# Side-chain substitutions in a nanobody against a DUF1311 domain-containing protein

The surface covered by this nanobody spans several helices, a connecting loop and the C-terminal tail of its target, a DUF1311 domain-containing protein from Methylobacteriaceae. All structures are predicted, and binding outcomes are computed from their interfaces rather than measured.

Target sequence: MRRVLLASLTTLAVLAALPARAESPEGVRHAAWQACLDEAFAEQIRTTSRSFAATKAVSTCRDREEAYLGVLAGSPLLDGEDVTRIRPALVARARDRLMGERRFSAL

Starting nanobody: EVQLVESGGGLVQPGGSLRLSCAASGRISSNTPMAWYRQAPGKGRELVAGIIYSGRIIYADSVKGRFTISRDNAKNTLYLQMNSLRPEDTAVYYCVALVDDADGGPGRPGGFYYYWGQGTLVTVSS

A model of the two together, with the target as the first chain:
Amino acid sequence: MRRVLLASLTTLAVLAALPARAESPEGVRHAAWQACLDEAFAEQIRTTSRSFAATKAVSTCRDREEAYLGVLAGSPLLDGEDVTRIRPALVARARDRLMGERRFSAL
Amino acid sequence: EVQLVESGGGLVQPGGSLRLSCAASGRISSNTPMAWYRQAPGKGRELVAGIIYSGRIIYADSVKGRFTISRDNAKNTLYLQMNSLRPEDTAVYYCVALVDDADGGPGRPGGFYYYWGQGTLVTVSS
Repeated sequence: MRRVLLASLTTLAVLAALPARAESPEGVRHAAWQACLDEAFAEQIRTTSRSFAATKAVSTCRDREEAYLGVLAGSPLLDGEDVTRIRPALVARARDRLMGERRFSAL
Repeated sequence: EVQLVESGGGLVQPGGSLRLSCAASGRISSNTPMAWYRQAPGKGRELVAGIIYSGRIIYADSVKGRFTISRDNAKNTLYLQMNSLRPEDTAVYYCVALVDDADGGPGRPGGFYYYWGQGTLVTVSS
């Protein structure tokens, strides 16, 4: 009679280092917005053009975009006119990142 | 990486003056909103003075006419001149910046982030 030794496979849980900014309120919401964009884009790019996939991702993730902008506007350093001014460029930059752009001018 | 280092805090008598400095390093522009916040013992952080995204300067009502915010873009340094100091101005003073880290870095996409200094203690007491 062979004894079957069940070797316990101890899965070494590799704790990925959290990004230094991910735990701030703006970092959490920014990461959630960008993750939503990446996920929606990855789903669409399998069956559509890159341009359509990027546009669809932006629209799909609108609520996370608004949550991020809401936390940025939660202090007086960005008033409502400032948010209105920067939002189109910030969203276009997020879309352009999905399109493969790697370098951006600071707003 | 952006780093903010405050200096110039200390002990001063009521009616005295102090000048706080915040040396900024990293990718800071003349458009970067920057501010001084303070936190008194047992209280929340409050805005003292700021230069917002548009370049407009704002002050808390409690410091108007006594404190002056300015910056030197050539030195990447934010200042707070504090005159006519009162005991209720006793707090840790923080420099804060809202930085557009447009390119991002390893592990995070680019975006706007708040950066805080470690603070400098101001004590106003006889």

Numbering is sequential along each chain and follows no antibody scheme. At the outset, binder Pro33, Ala35 and Ile52 surround target Leu77, while binder Arg56, Asp100 and Asp103 form salt bridges with target Asp79, Arg93 and Arg103, respectively. Each step modifies the working design, the best binder so far, and is compared with it.

## 1. L98F and D101N

If L98F with D101N is tested, it should come out ahead of the starting design. In CDR3, Leu98 rests against target Leu78, whereas Phe98 also reaches target Glu26, Leu72, Ser75 and Leu77. Binder position 101 has no stable contact in either form. Fuller packing by the ring is the likely explanation, although neither substitution is isolated. Both are carried forward.

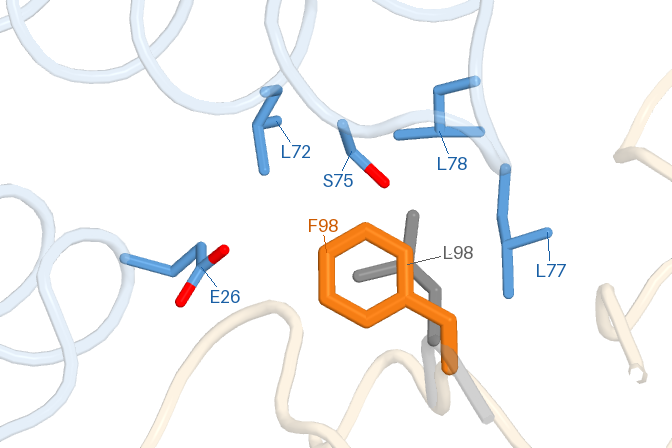
L98F is shown with the old side chain in gray, the new in orange, and target Glu26, Leu72, Ser75, Leu77 and Leu78 in blue. Each close-up shows one of several predicted models, with close polar atoms joined by dashes; the discussion ignores those that don't recur across predictions.

## 2. P33T, S54F and F98W

Predicted affinity after P33T, S54F and F98W stands far below that of the working design. Beforehand, CDR1 Pro33 and CDR3 Phe98 lie against target Leu77, and the backbone of CDR2 Ser54 hydrogen-bonds to target Asp82. The variant cannot be placed reliably, so crowding by the larger rings is only a conjecture.

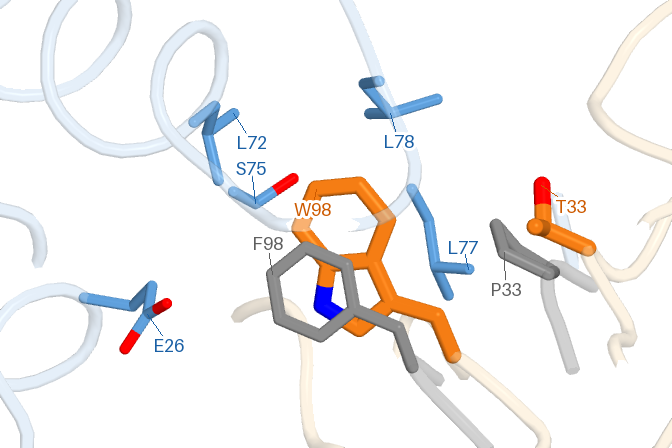
F98W and P33T are shown with target Glu26, Leu72, Leu77 and Leu78.

## 3. I58M and P109Y

With I58M and P109Y, modelled binding goes down. CDR2 position 58 only grazes the target in either form. In CDR3, Tyr109 trades proline's contact with target Arg21 for target Pro19 and Gln34. The backbone hydrogen bond between binder Tyr53 and target Leu77 also disappears, which may outweigh the new packing.

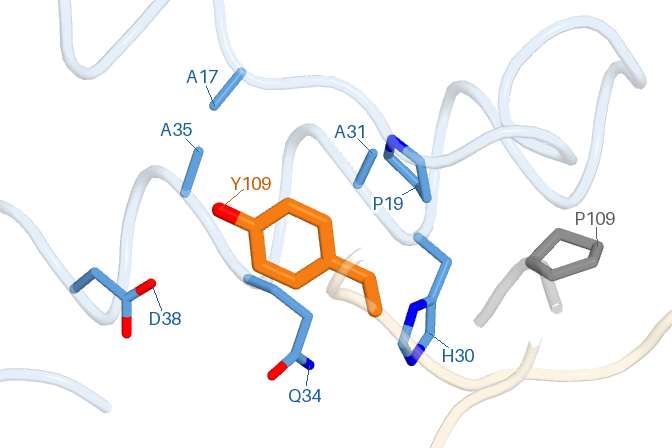
P109Y is shown near target Pro19 and Gln34, with the old binder superposed on the new pose.

## 4. R27Y and I52E

R27Y and I52E are expected to lower affinity. CDR1 position 27 holds no lasting contact before or after. In CDR2, Ile52 touches target Leu77 and Asp79; Glu52 keeps the leucine contact but brings negative charge near target Asp79 and Asp82. Repulsion is a plausible cause, and binder Ser54 also loses its hydrogen bond to the latter aspartate.

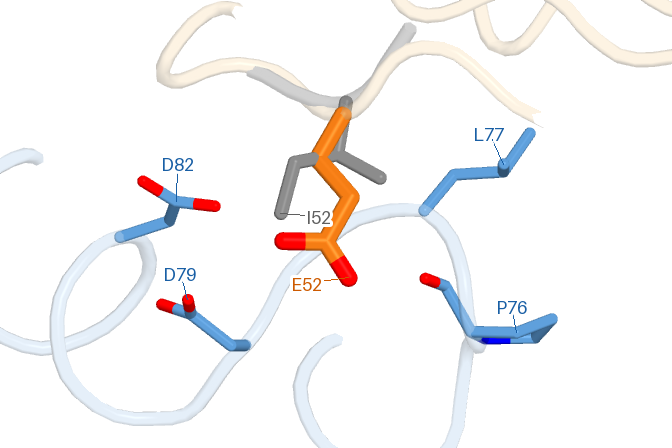
I52E is shown with target Leu77, Asp79 and Asp82.

## 5. F98Y and G110K

It would seem that F98Y and G110K, both in CDR3, leave predicted affinity higher. Tyr98 retains most of the ring's packing and adds a hydrogen bond to target Glu26, whose carboxylate suits a hydroxyl partner. Lys110 lies against target His30, which glycine only brushed. Either gain could contribute, and both substitutions enter the working design.

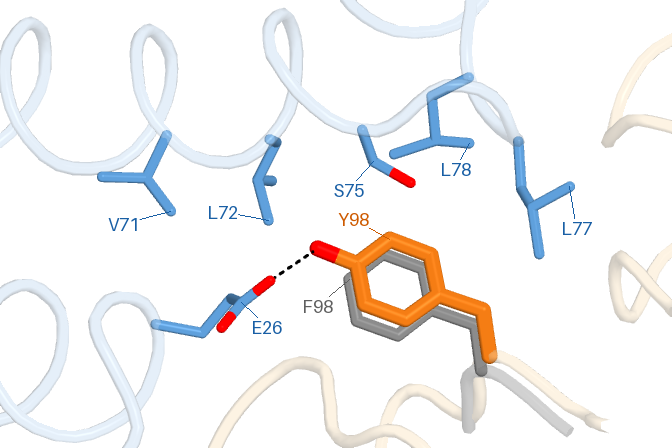
F98Y is shown with target Glu26, Ser75, Leu77 and Leu78.

## 6. I52A and Y53L

If I52A with Y53L is tested, it should come out far behind the working design. In CDR2, Ala52 no longer reaches target Asp79, and Leu53 loses target Ile86 while keeping the backbone bond to target Leu77. The binder shifts, and its Ser54 hydrogen bond is lost. The smaller side chains probably support this loop less well.

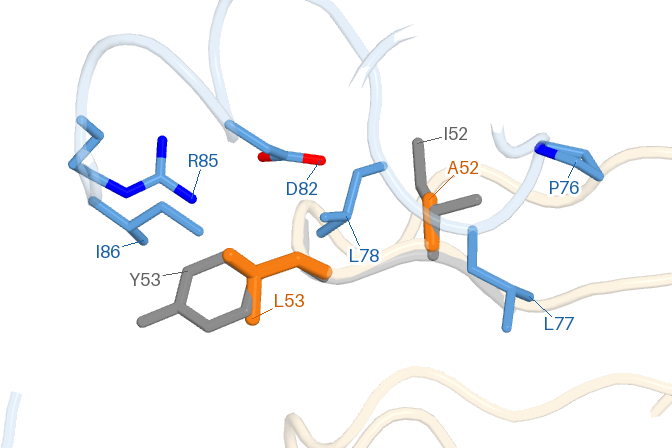
Y53L and I52A are shown with target Leu77, Asp82 and Ile86, with the old binder superposed on the new pose.

## 7. I52L, D100R and A102G

Computed affinity after I52L, D100R and A102G stands far below that of the working design. Beforehand, CDR2 Ile52 meets target Leu77 and Asp79, while CDR3 Asp100 and Ala102 engage target Arg93. No dependable complex emerges for the variant. Replacing a salt bridge with two positive charges is a likely cost, though the other substitutions may add to it.

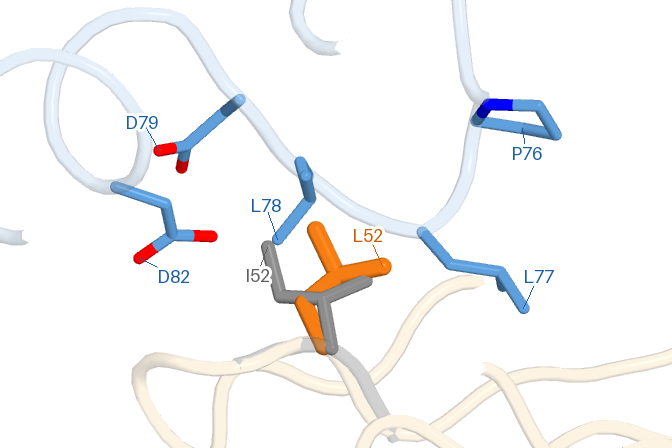
I52L is shown near target Leu77 and Asp79, with the variant superposed on the earlier pose.

## 8. I52V and K110Q

With I52V and K110Q, predicted binding stays about the same. Binder Val52, branched like isoleucine, preserves the contacts with target Leu77 and Asp79. Binder Gln110 replaces lysine's packing with hydrogen bonds to target His30, through its own backbone, and to target Gln34. The pair appears tolerated but is not adopted.

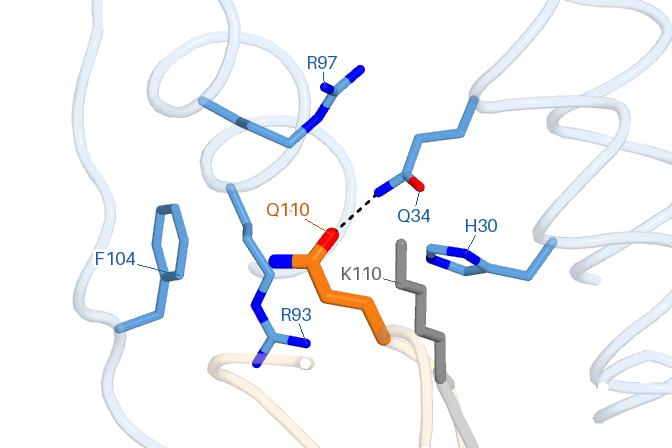
K110Q is shown with target His30, Gln34 and Arg93.

## 9. G111N and F112W

G111N and F112W in CDR3 are expected to leave affinity essentially intact. Asn111 settles against target Glu26, His30 and Tyr68, where glycine made little contact. Trp112 keeps the backbone bond to target Tyr68 and the packing against target Leu72, Leu78 and Ile86, but loses target Leu107. Gain and loss may cancel, and the working design is unchanged.

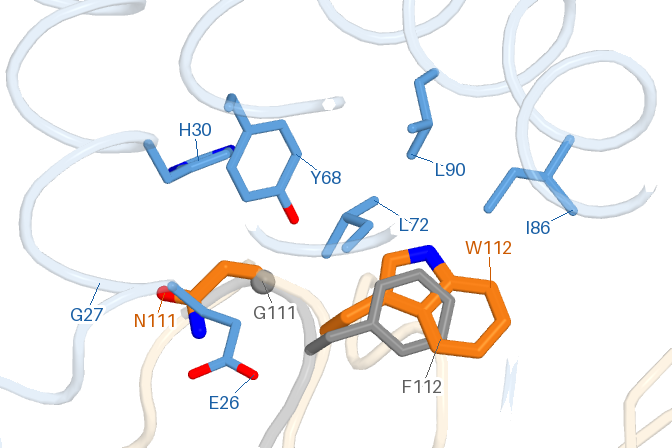
F112W and G111N are shown with target His30, Tyr68, Leu72 and Ile86.

## 10. Y53F and D100G

It would seem that Y53F and D100G leave modelled affinity far lower. The first removes a hydroxyl from the CDR2 ring lying on target Leu78, Asp82 and Ile86. The second deletes the CDR3 side chain that pairs with target Arg93 and touches target Leu107. Losing the salt bridge looks the more drastic change, but no trustworthy structure is available to confirm this.

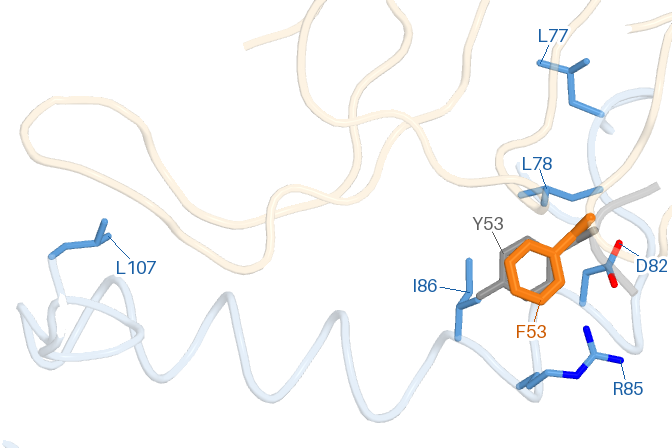
Y53F is shown with target Leu78, Asp82 and Ile86.

## 11. Y53F, D103Y and K110G

If Y53F, D103Y and K110G are tested together, they should come out ahead of the working design. Binder Phe53 keeps tyrosine's contacts and adds target Leu107, while Gly110 gives up most contact with target His30. In CDR3, Tyr103 surrenders the salt bridge to target Arg103 but spreads across target His30, Gln34, Arg93, Arg97 and Phe104, and hydrogen-bonds to the backbone of target Arg93 and Ala94.

A broad ring with a polar tip seems to suit this largely polar patch, although its effect is not isolated. All three substitutions are kept. Since Phe53 is tolerated here, D100G becomes the likelier cause of the loss in step 10.

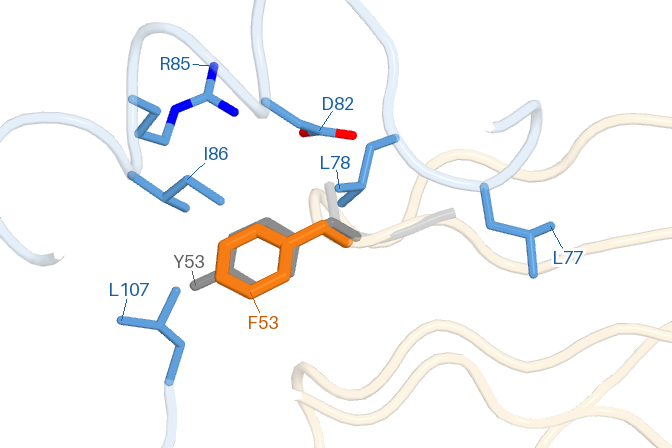
Y53F is shown with target Leu77, Leu78, Ile86 and Leu107.

## 12. P33V and D100V

Predicted affinity after P33V and D100V stands far below that of the working design. Binder Pro33 had rested on target Leu77, while Asp100 bonded to target Arg93 and the backbone of target Leu107. A valine side chain can form neither polar interaction. The variant's placement is uncertain, however, and losing the rigid proline may also matter.

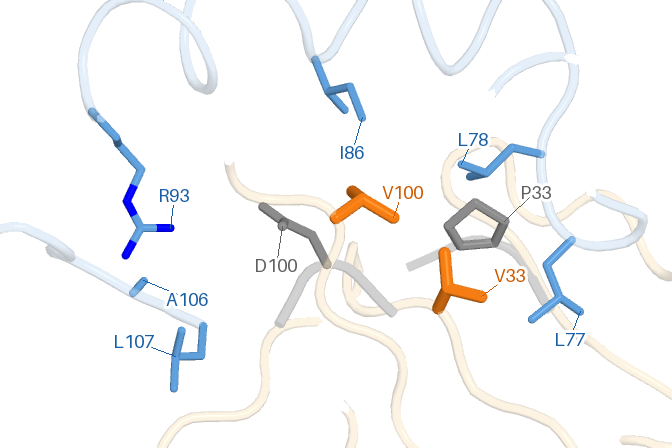
D100V and P33V are shown with target Leu77, Arg93 and Leu107.

## 13. Y98F, R108S and G111S

With Y98F, R108S and G111S in CDR3, computed binding drops sharply. Phe98 still packs but loses the hydrogen bond to target Glu26. Ser108, replacing an unengaged arginine, hydrogen-bonds to target His30, and Ser111 sits more closely against target His30 and Tyr68. Meanwhile, binder Tyr103 parts from target His30 and Gln34. The missing hydroxyl and the disturbed tyrosine may both contribute.

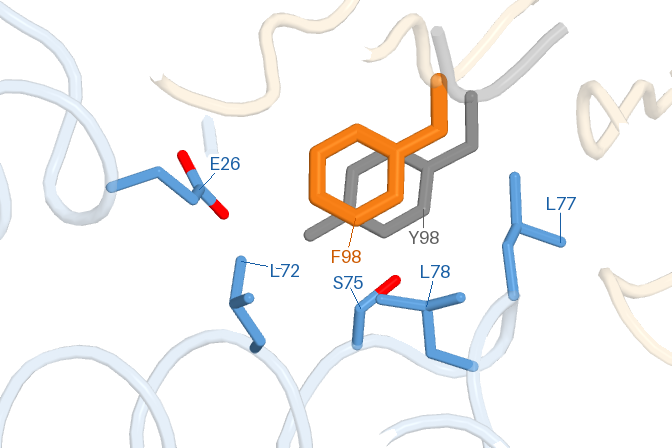
Y98F is shown with target Glu26, Leu72, Ser75 and Leu77.

## 14. S54P and G110A

S54P and G110A are expected to lower affinity greatly. Binder Ser54 had bonded through its backbone to target Asp82, and Gly110 had skimmed target Gly27 and His30. Proline lacks the amide hydrogen needed to donate such a bond. This offers a possible explanation, though the variant yields no reliable complex to inspect.

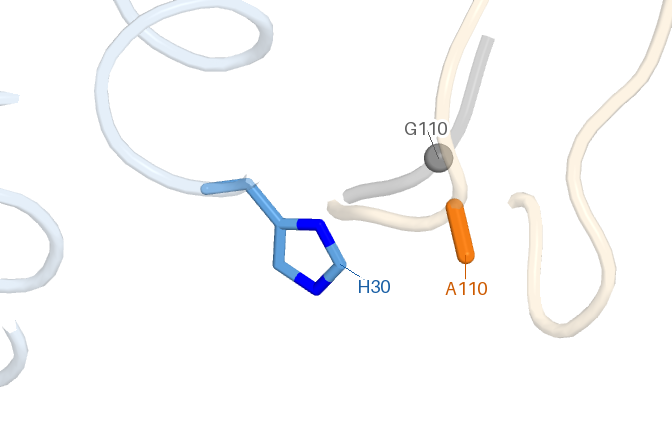
G110A is shown beside target His30.

## 15. D100E, G107Y and P109W

It would seem that D100E, G107Y and P109W in CDR3 leave predicted affinity much lower. Glu100 keeps the salt bridge to target Arg93 but loses the bond to the backbone of target Leu107. Tyr107 finds no steady partner, and Trp109 keeps target Arg21 while adding target Gln34. Binder Tyr103 also loses its hydrogen bonds to the target backbone. Side-chain length may therefore matter at position 100, although the new rings could equally distort the loop.

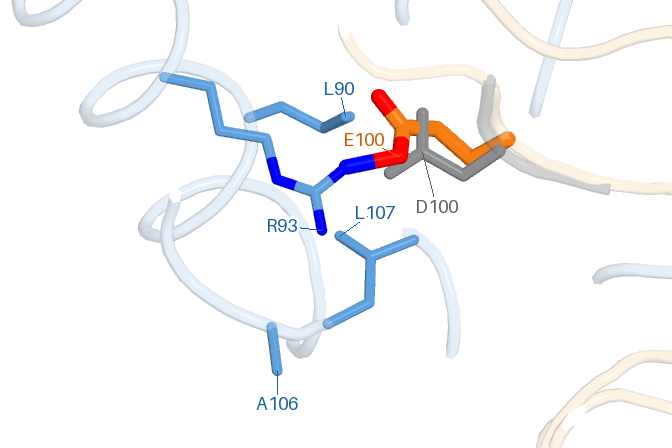
D100E is shown with target Leu90, Arg93, Ala106 and Leu107.

## 16. S54R, Y98H and G107D

If S54R, Y98H and G107D are tested together, they should come out far behind the working design. Where binder Ser54 bonded to target Asp82, Arg54 meets the like charge of target Arg85. Binder His98 hydrogen-bonds to target Ser75 but leaves target Glu26, and Asp107 loses glycine's faint contact with target Arg21. Repulsion and reduced packing plausibly act together.

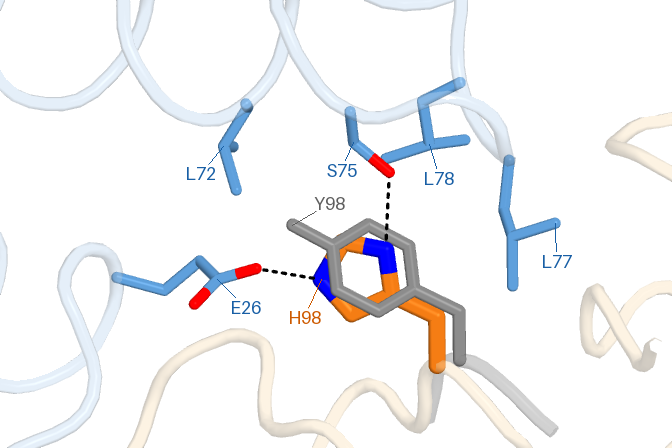
Y98H is shown with target Glu26, Ser75, Leu77 and Leu78.

## The resulting design and the target's preferences

The best design is that of step 11, which is predicted to bind far better than the starting nanobody. It carries Y53F, L98Y, D101N and D103Y, with position 110 returned to glycine.

Final sequence: EVQLVESGGGLVQPGGSLRLSCAASGRISSNTPMAWYRQAPGKGRELVAGIIFSGRIIYADSVKGRFTISRDNAKNTLYLQMNSLRPEDTAVYYCVAYVDNAYGGPGRPGGFYYYWGQGTLVTVSS

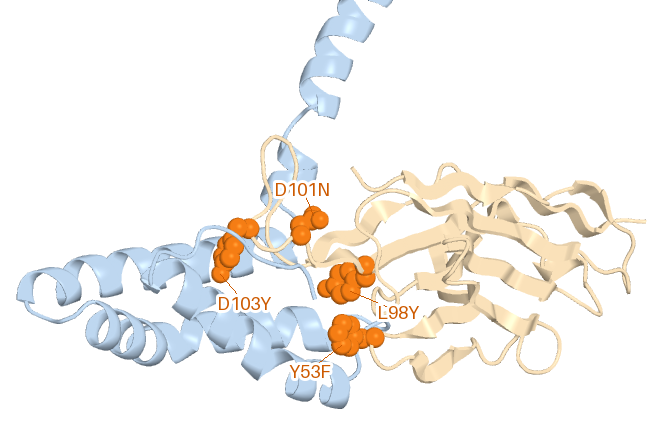
The final complex is shown with the target in pale blue, the binder in pale orange and the substituted side chains as orange spheres.

Around target Leu77 and Leu78, the predictions favor a hydrophobic cluster of binder residues: Pro33, Ala35, isoleucine or valine at 52, an aromatic ring at 53, and Tyr98, which also hydrogen-bonds to target Glu26. Binder Ser54 and Arg56 complement the neighboring target aspartates. Further along CDR3, the predictions favor Asp100 between target Arg93 and the C-terminus, Tyr103 across the helices, and an aromatic residue at 112. Binder position 110 accommodates glycine, lysine or glutamine.

The predictions disfavor an acid at binder position 52, smaller side chains at 52 and 53 together, and tryptophan or histidine at 98. Every variant replacing binder Pro33, Ser54, Asp100 or Pro109 also fares worse. Because the substitutions always come in groups, these preferences remain inferences about individual positions.